Client: A phenylalanine stands out among the acidic residues at this site on a bacterial uroporphyrin-III C-methyltransferase. How does my 80-residue minibinder meet that surface?

The target is: MARIELRRIYAPAGENEGFVVLVDRIWPRGISKERAGVDYWAKSIAPSSELRRWFGHIPDRFPEFESRYEHELDENPDVPGFLDLLGGHDRITLVYAAKDELHNNAVVLSAYLASRV

The starting binder is: MTPIERQDRVAARRAQSDDRYLRSHAQKMRRALAAYLGGGGGAPVVKAQARLLMEYLEKPQGNASDEERAVFDALLEALA

Predicted structure:
Amino acid sequence: MARIELRRIYAPAGENEGFVVLVDRIWPRGISKERAGVDYWAKSIAPSSELRRWFGHIPDRFPEFESRYEHELDENPDVPGFLDLLGGHDRITLVYAAKDELHNNAVVLSAYLASRV
Amino acid sequence: MTPIERQDRVAARRAQSDDRYLRSHAQKMRRALAAYLGGGGGAPVVKAQARLLMEYLEKPQGNASDEERAVFDALLEALA
């Protein structure tokens, strides 16, 4: 079983983060790929652009965002391969750009993965 | 009871809520706690789900009790 961690990509990296996965659809502004420390960019796992735009980082929309993103994950043909990839690691750190460290897609994804990996 | 067990009892009661979002957050809290105990989830995931559940409990629909607040505080302390 993999231990899943969360970190905002702009925060200092931890010492032992294991497999570092970016879970945003858009590459974070101001971070070069050489300096990011990202092992895998799970672009196709991120919320759809439509869902992201609708959510707009509005905390009151978060419960509905959770429901809709979970539905997108349930229907996403790339998720099975993603789970297999994660299964090869004993520690995984999901990184994200959002300023709100609670109401974001990485938090939703971490809960989704907790019962699946 | 450990802080984890107390949080799971709160979540189990709230998982029976008529409010679909409260029910959903309660169920996610239970799953995160189970995964943590089984080695499949880290403390950050448990803390995030606990904060989301507590945030919803503090809304008028949730009507958070002092017990629930104390259980939440103890969980965060235990996972610090």
């Amino acid at each position: 079983m993999a231990r899943i961690e969360l970190r905002r990509i702009y925060a200092p990296a931890g010492e032992n983060e294991g497999f570092v996965v970016l879970v945003d659809r858009i590459w974070p502004r101001g971070i070069s790929k050489e300096r990011a420390g990202v092992d895998y960019w799970a672009k196709s796992i991120a919320p759809s652009s439509e869902l992201r735009r609708w959510f707009g980082h509005i905390p009151d929309r978060f419960p509905e965002f959770e429901s809709r993103y979970e539905h997108e994950l349930d229907e996403n043909p790339d998720v099975p391969g993603f789970l297999d990839l994660l299964g090869g690691h004993d520690r995984i750190t999901l990184v994200y750009a959002a300023k709100d460290e609670l109401h974001n897609n990485a938090v939703v994804l971490s809960a989704y993965l907790a019962s699946r990996v | 009871m450990t802080p984890i067990e107390r949080q799971d009892r709160v979540a189990a009661r709230r998982a029976q809520s008529d409010d679909r979002y409260l029910r959903s957050h309660a169920q996610k809290m239970r799953r995160a706690l189970a995964a943590y105990l089984g080695g499949g989830g880290g403390a950050p995931v448990v803390k995030a789900q606990a904060r989301l559940l507590m945030e919803y409990l503090e809304k008028p629909q949730g009507n958070a009790s002092d017990e629930e607040r104390a259980v939440f505080d103890a969980l965060l302390e235990a996972l610090a």

Consultant: Every structure here is computed, and every verdict on binding is a prediction from a modelled interface, not a measurement. The binder's second helix lies against target Pro63, Glu66 and Glu70. Its third covers that phenylalanine, Phe62, along with target Ile4, Leu102 and Val107. The loop between them hydrogen-bonds to the target's first strand.

Client: What does the binder edit His25Tyr do?

Consultant: The modelled interaction gets stronger. On the second helix, histidine touches target Pro63 and hydrogen-bonds to Glu66. Tyrosine does both and also rests against Glu66, so it may cover this patch better. This candidate becomes the incumbent, the design that edits are made on and compared with.

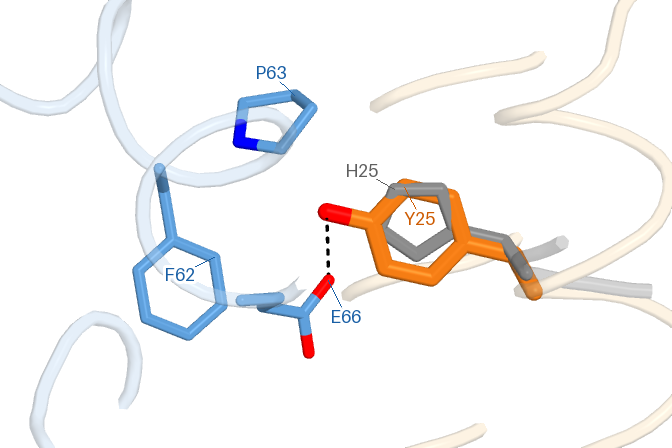
His25Tyr, with the old side chain in gray, the new in orange, and target Phe62, Pro63 and Glu66 in blue. Dashes in these pictures mark polar contacts in a single prediction; the text counts only contacts that most of the models share.

Client: And Val45Ser?

Consultant: It is predicted to destabilize the complex greatly. Valine, on the third helix, nestles against target Ile4, Leu6 and Ser110, whereas with serine the binder cannot be placed reliably. A small polar group probably suits this largely greasy patch poorly.

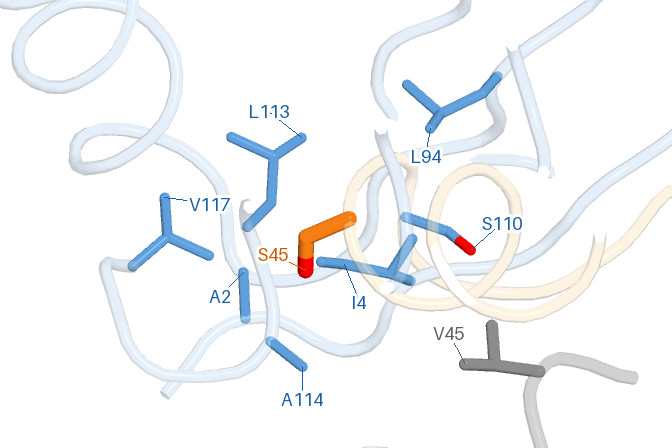
Val45Ser laid onto the incumbent's pose, near target Ile4, Ser110, Leu113 and Ala114.

Client: How does Glu55Phe fare?

Consultant: It underperforms in silico. The third-helix glutamate touches and hydrogen-bonds to target His103, and phenylalanine keeps only the touch. The binder loop's backbone bond also moves from target Ile4 to Ala2. A bulky nonpolar ring may sit awkwardly here.

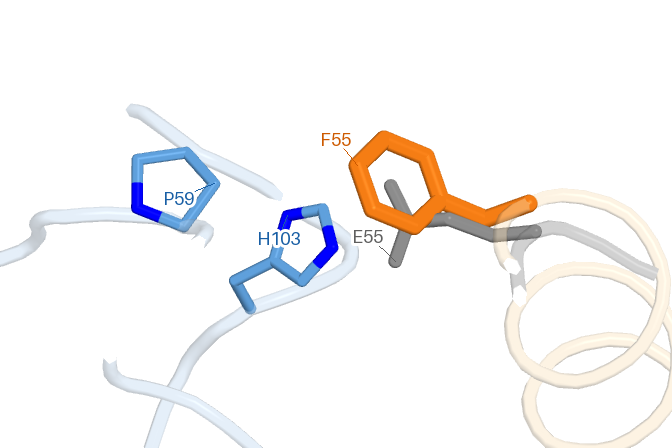
Glu55Phe beside target Pro59 and His103.

Client: What about Tyr25Leu?

Consultant: It is predicted to be harmless, and the incumbent stays. Leucine gives up tyrosine's contacts and only grazes target Glu66, but binder Tyr21 picks up a hydrogen bond to that glutamate, perhaps compensating.

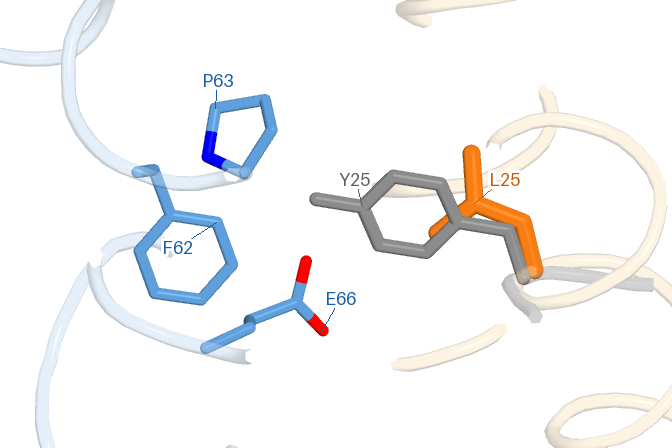
Tyr25Leu with target Phe62, Pro63 and Glu66.

Client: And Asp73Glu?

Consultant: The modelled interaction is essentially unchanged. Neither acid makes lasting contact with the target from this fourth-helix position, so the extra length presumably matters little.

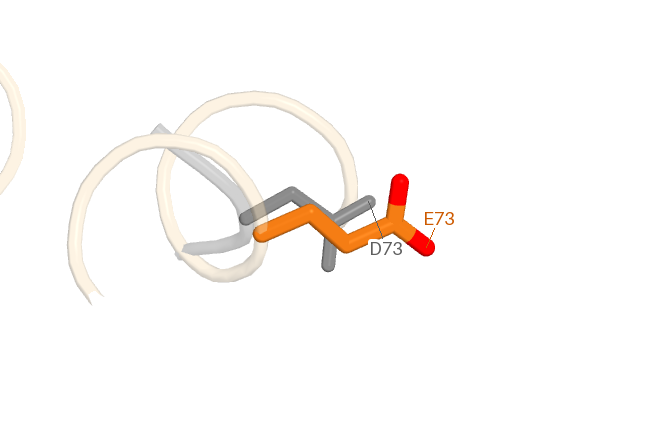
Asp73Glu, with no target residue near enough to draw.

Client: What happens with Leu52Phe?

Consultant: The modelled interaction gets much weaker. Leucine, on the third helix, fits against target Phe62 and Leu102. Phenylalanine keeps both and reaches Val107, but binder Tyr25 no longer rests on target Glu66, and binder Gly42 loses its bond to target Ile4. The larger ring may push the binder out of register.

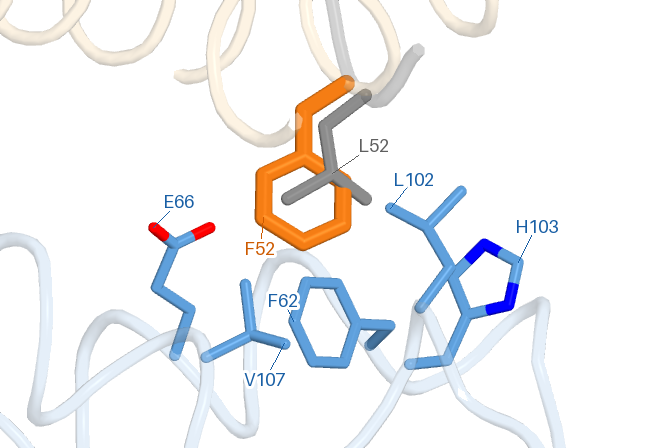
Leu52Phe among target Phe62, Leu102 and Val107.

Client: How about Gly39Trp?

Consultant: It is predicted to be very harmful. This loop glycine just brushes target Met1 and Arg3, and tryptophan leaves no dependable arrangement of the complex. The loop may need glycine's flexibility or lack room for the ring.

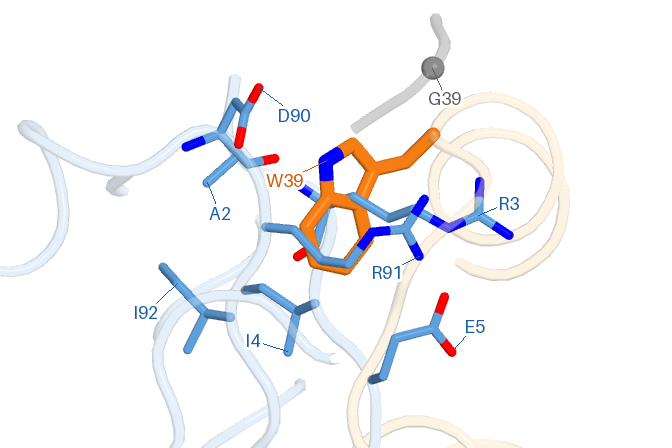
Gly39Trp laid onto the incumbent's pose, near target Arg3, Ile4 and Arg91.

Client: And Tyr25Trp?

Consultant: This candidate underperforms badly in silico. Tryptophan still touches target Pro63 and Glu66 and adds Phe62, but drops the hydrogen bond. Since leucine is tolerated without that bond, excess bulk is the likelier cause.

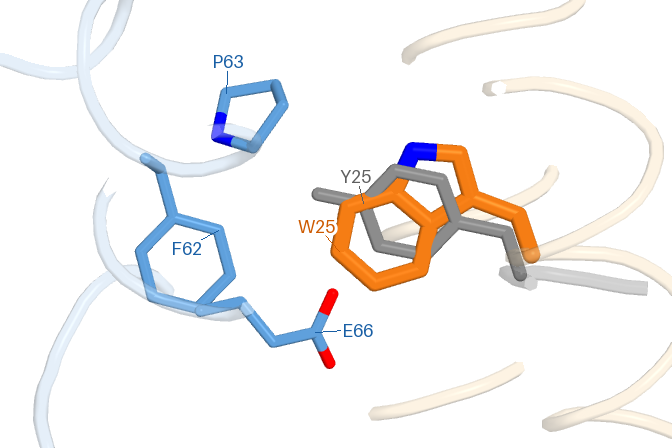
Tyr25Trp against target Phe62, Pro63 and Glu66.

Client: What does Ala43Thr do?

Consultant: It is predicted to destabilize the complex severely. Alanine, at the start of the third helix, has no lasting target contact, and the threonine version cannot be positioned with confidence. The contacts do not explain why.

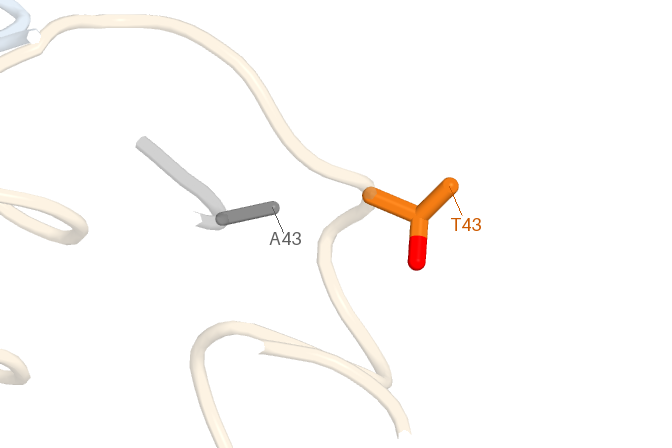
Ala43Thr laid onto the incumbent's pose, with no target residue near enough to draw.

Client: How does Arg51Asp compare?

Consultant: The modelled interaction gets weaker. Both side chains touch target Leu102 from the third helix, so the contacts offer no clear reason. Aspartate is shorter, negatively charged and less at home in a helix, any of which might contribute.

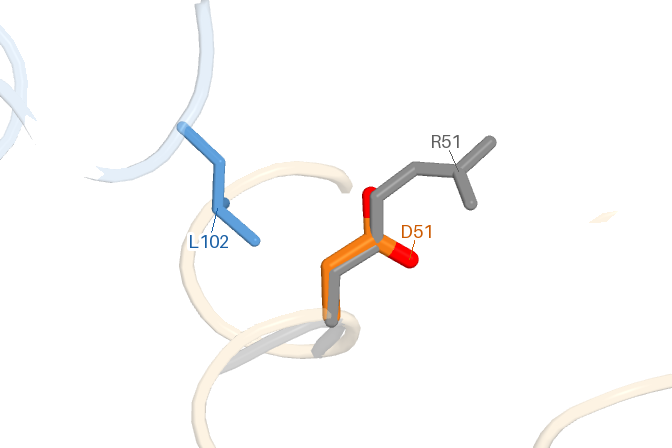
Arg51Asp beside target Leu102.

Client: And Glu55Ser?

Consultant: It performs about level with the incumbent in silico. Serine loses both the touch and the hydrogen bond to target His103, so these seem dispensable. The loop's bond shifts just as it does with phenylalanine, which suggests that the ring itself is that candidate's problem.

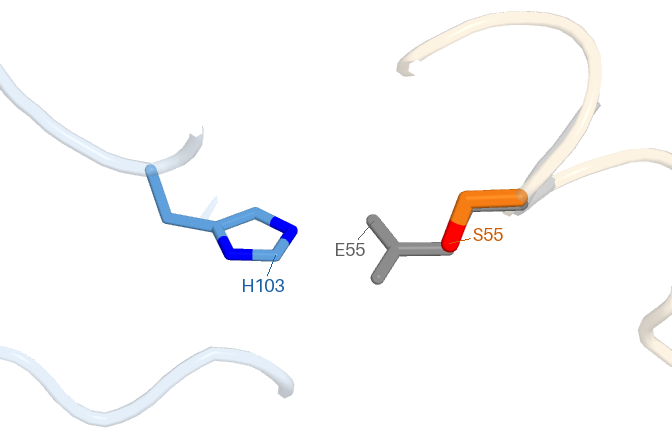
Glu55Ser beside target His103.

Client: What about Ala43Tyr?

Consultant: This edit is predicted to be harmless, without a gain. Tyrosine skims target Glu5, where alanine has no regular partner. Size alone therefore cannot explain threonine's result; branching next to the backbone might.

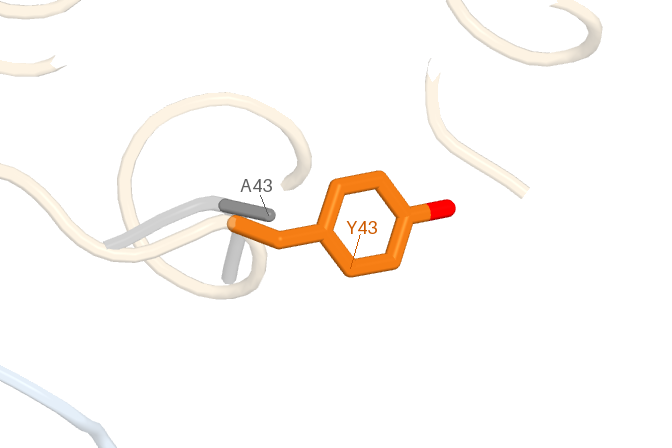
Ala43Tyr, with no target residue near enough to draw.

Client: How does Pro44Thr fare?

Consultant: It is predicted to stabilize the complex. Proline, early in the third helix, scarcely reaches target Glu5 and Leu6. Threonine hydrogen-bonds to Glu5 through both backbone and side chain, bonds to the backbone of Leu6 and leans on that residue. Binder Ala43 adds a backbone bond to target Glu5 too. The gain plausibly comes from threonine's hydroxyl and backbone NH, both absent in proline. The edit joins His25Tyr in the incumbent.

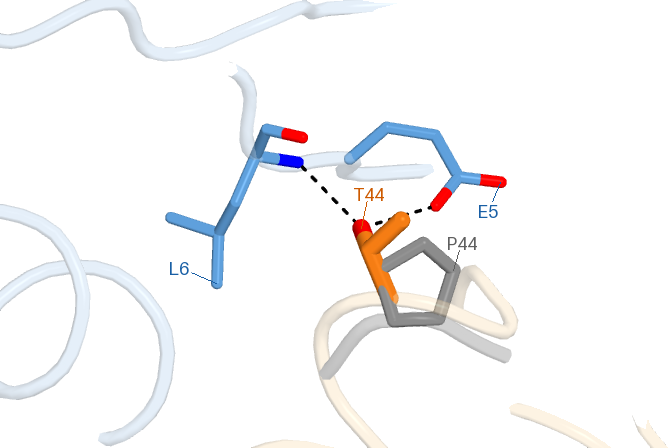
Pro44Thr alongside target Glu5 and Leu6.

Client: And Tyr25Phe?

Consultant: The modelled interaction holds steady, so tyrosine stays. Phenylalanine keeps target Pro63 and trades the Glu66 contacts for Phe62. The hydroxyl appears optional.

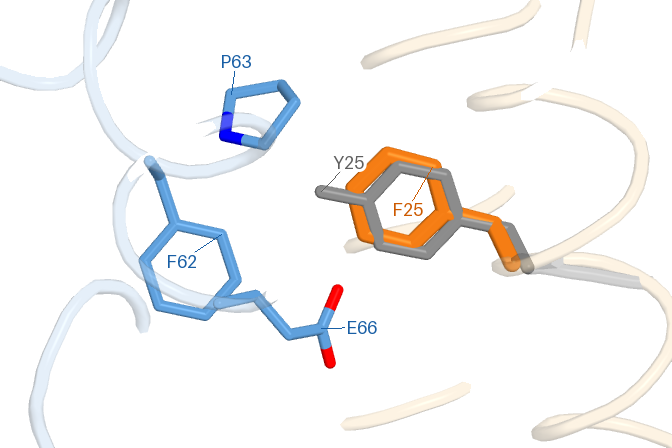
Tyr25Phe with target Phe62, Pro63 and Glu66.

Client: What happens with Gly38Arg?

Consultant: It roughly matches the incumbent in silico. At the end of the second helix, arginine reaches target Met1, whereas glycine has no lasting partner. A contact with the very tip of the chain may be worth little.

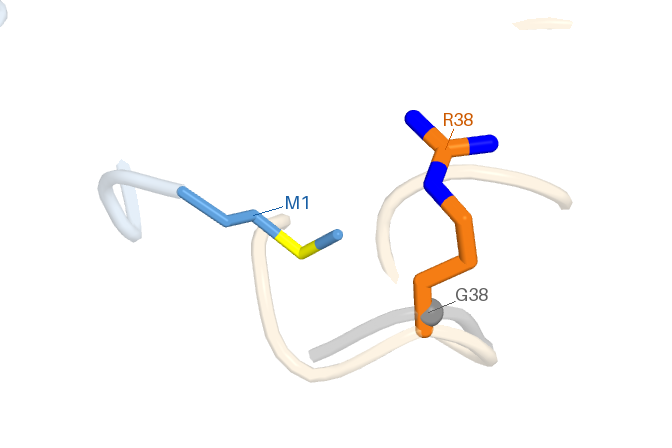
Gly38Arg near target Met1.

Client: How about Gly41Val?

Consultant: It outperforms the incumbent in silico and is carried forward. The loop glycine only brushes target Ala2, Arg3 and Ile4, while valine settles against target Ala114. Covering that small nonpolar side chain probably outweighs the losses: binder Lys28 leaves target Ala111, and binder Ala43 gives up its bond to target Glu5.

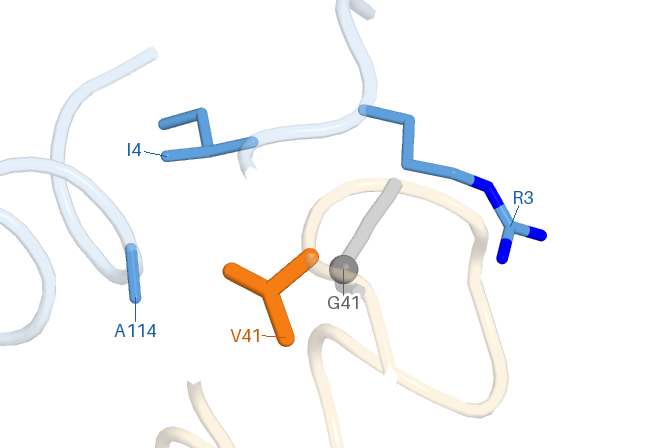
Gly41Val with target Arg3, Ile4 and Ala114.

Client: And Gly42Ser?

Consultant: It is predicted to be harmless, but is not kept. Serine preserves the loop's backbone bond to target Ile4, and touches and hydrogen-bonds to Glu5. Meanwhile binder Thr44 loses its bonds to target Glu5 and Leu6, so the changes may cancel.

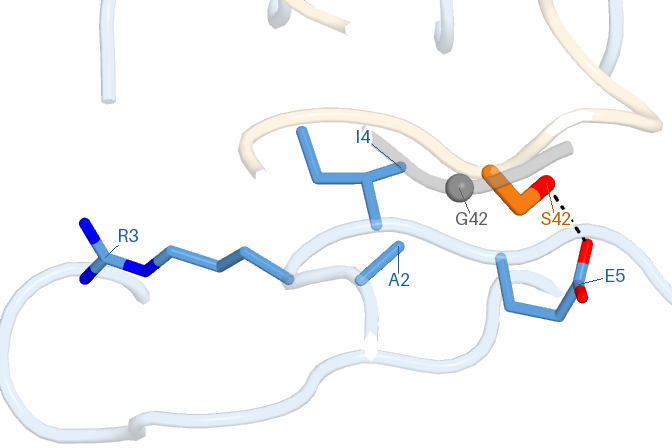
Gly42Ser along target Ala2, Arg3, Ile4 and Glu5.

Client: What does Tyr25Phe do on the present incumbent?

Consultant: Again the modelled interaction is about the same. Tyrosine now touches target Pro63 and Glu66 without a hydrogen bond, and phenylalanine touches Phe62 and Pro63. Binder Lys28 swaps its salt bridge to target Glu66 for simple contact. The incumbent stays.

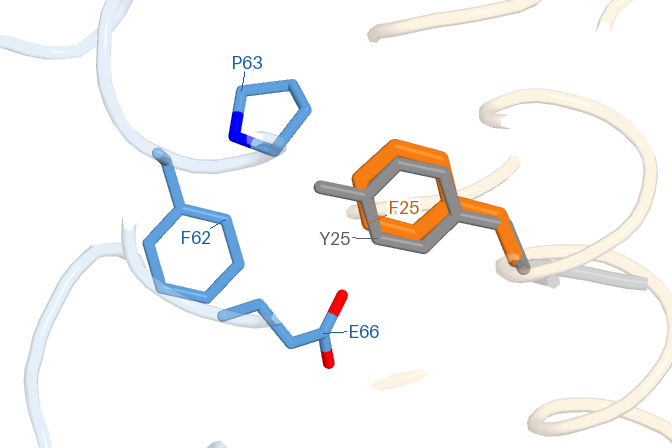
Tyr25Phe on the later incumbent, with target Phe62, Pro63 and Glu66.

Client: Which design ranks highest overall?

Consultant: His25Tyr + Gly41Val + Pro44Thr, which far outperforms the start in silico and has a confidently predicted interface.

Its sequence is: MTPIERQDRVAARRAQSDDRYLRSYAQKMRRALAAYLGGGVGATVVKAQARLLMEYLEKPQGNASDEERAVFDALLEALA

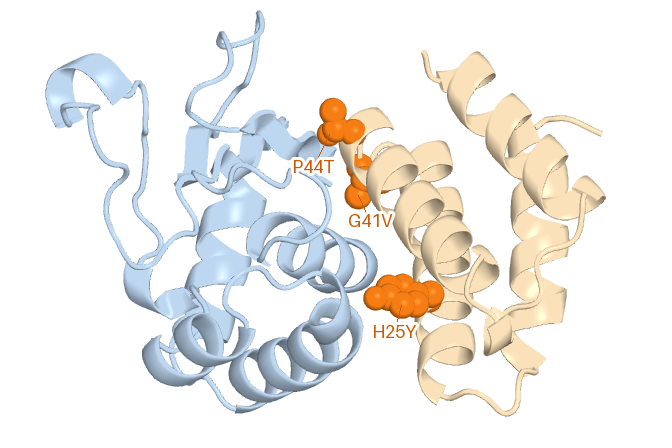
The whole final complex, with the target pale blue, the binder pale orange and the side chains that differ from the start as orange spheres.

Client: So what does this target want from a binder?

Consultant: The predictions favor a close fit along the target's first strand: backbone bonds from binder Gly40 and Gly42 to target Ile4, and a hydrogen-bonding threonine at binder position 44 for target Glu5 and Leu6. They also favor compact nonpolar side chains, with binder Val41 on target Ala114, binder Val45 on target Ile4 and Leu6, and binder Leu52 on target Phe62 and Leu102.

At binder position 25, tyrosine, phenylalanine and leucine serve about equally. Binder Tyr21 covers target Pro63, and binder Lys28 pairs with target Glu66 and Glu70, though no edit tests either.

On the binder, the predictions advise against tryptophan at 25 or 39, phenylalanine at 52 or 55, serine at 45, threonine at 43 and aspartate at 51. A larger side chain can touch more of the target and still weaken the modelled interaction.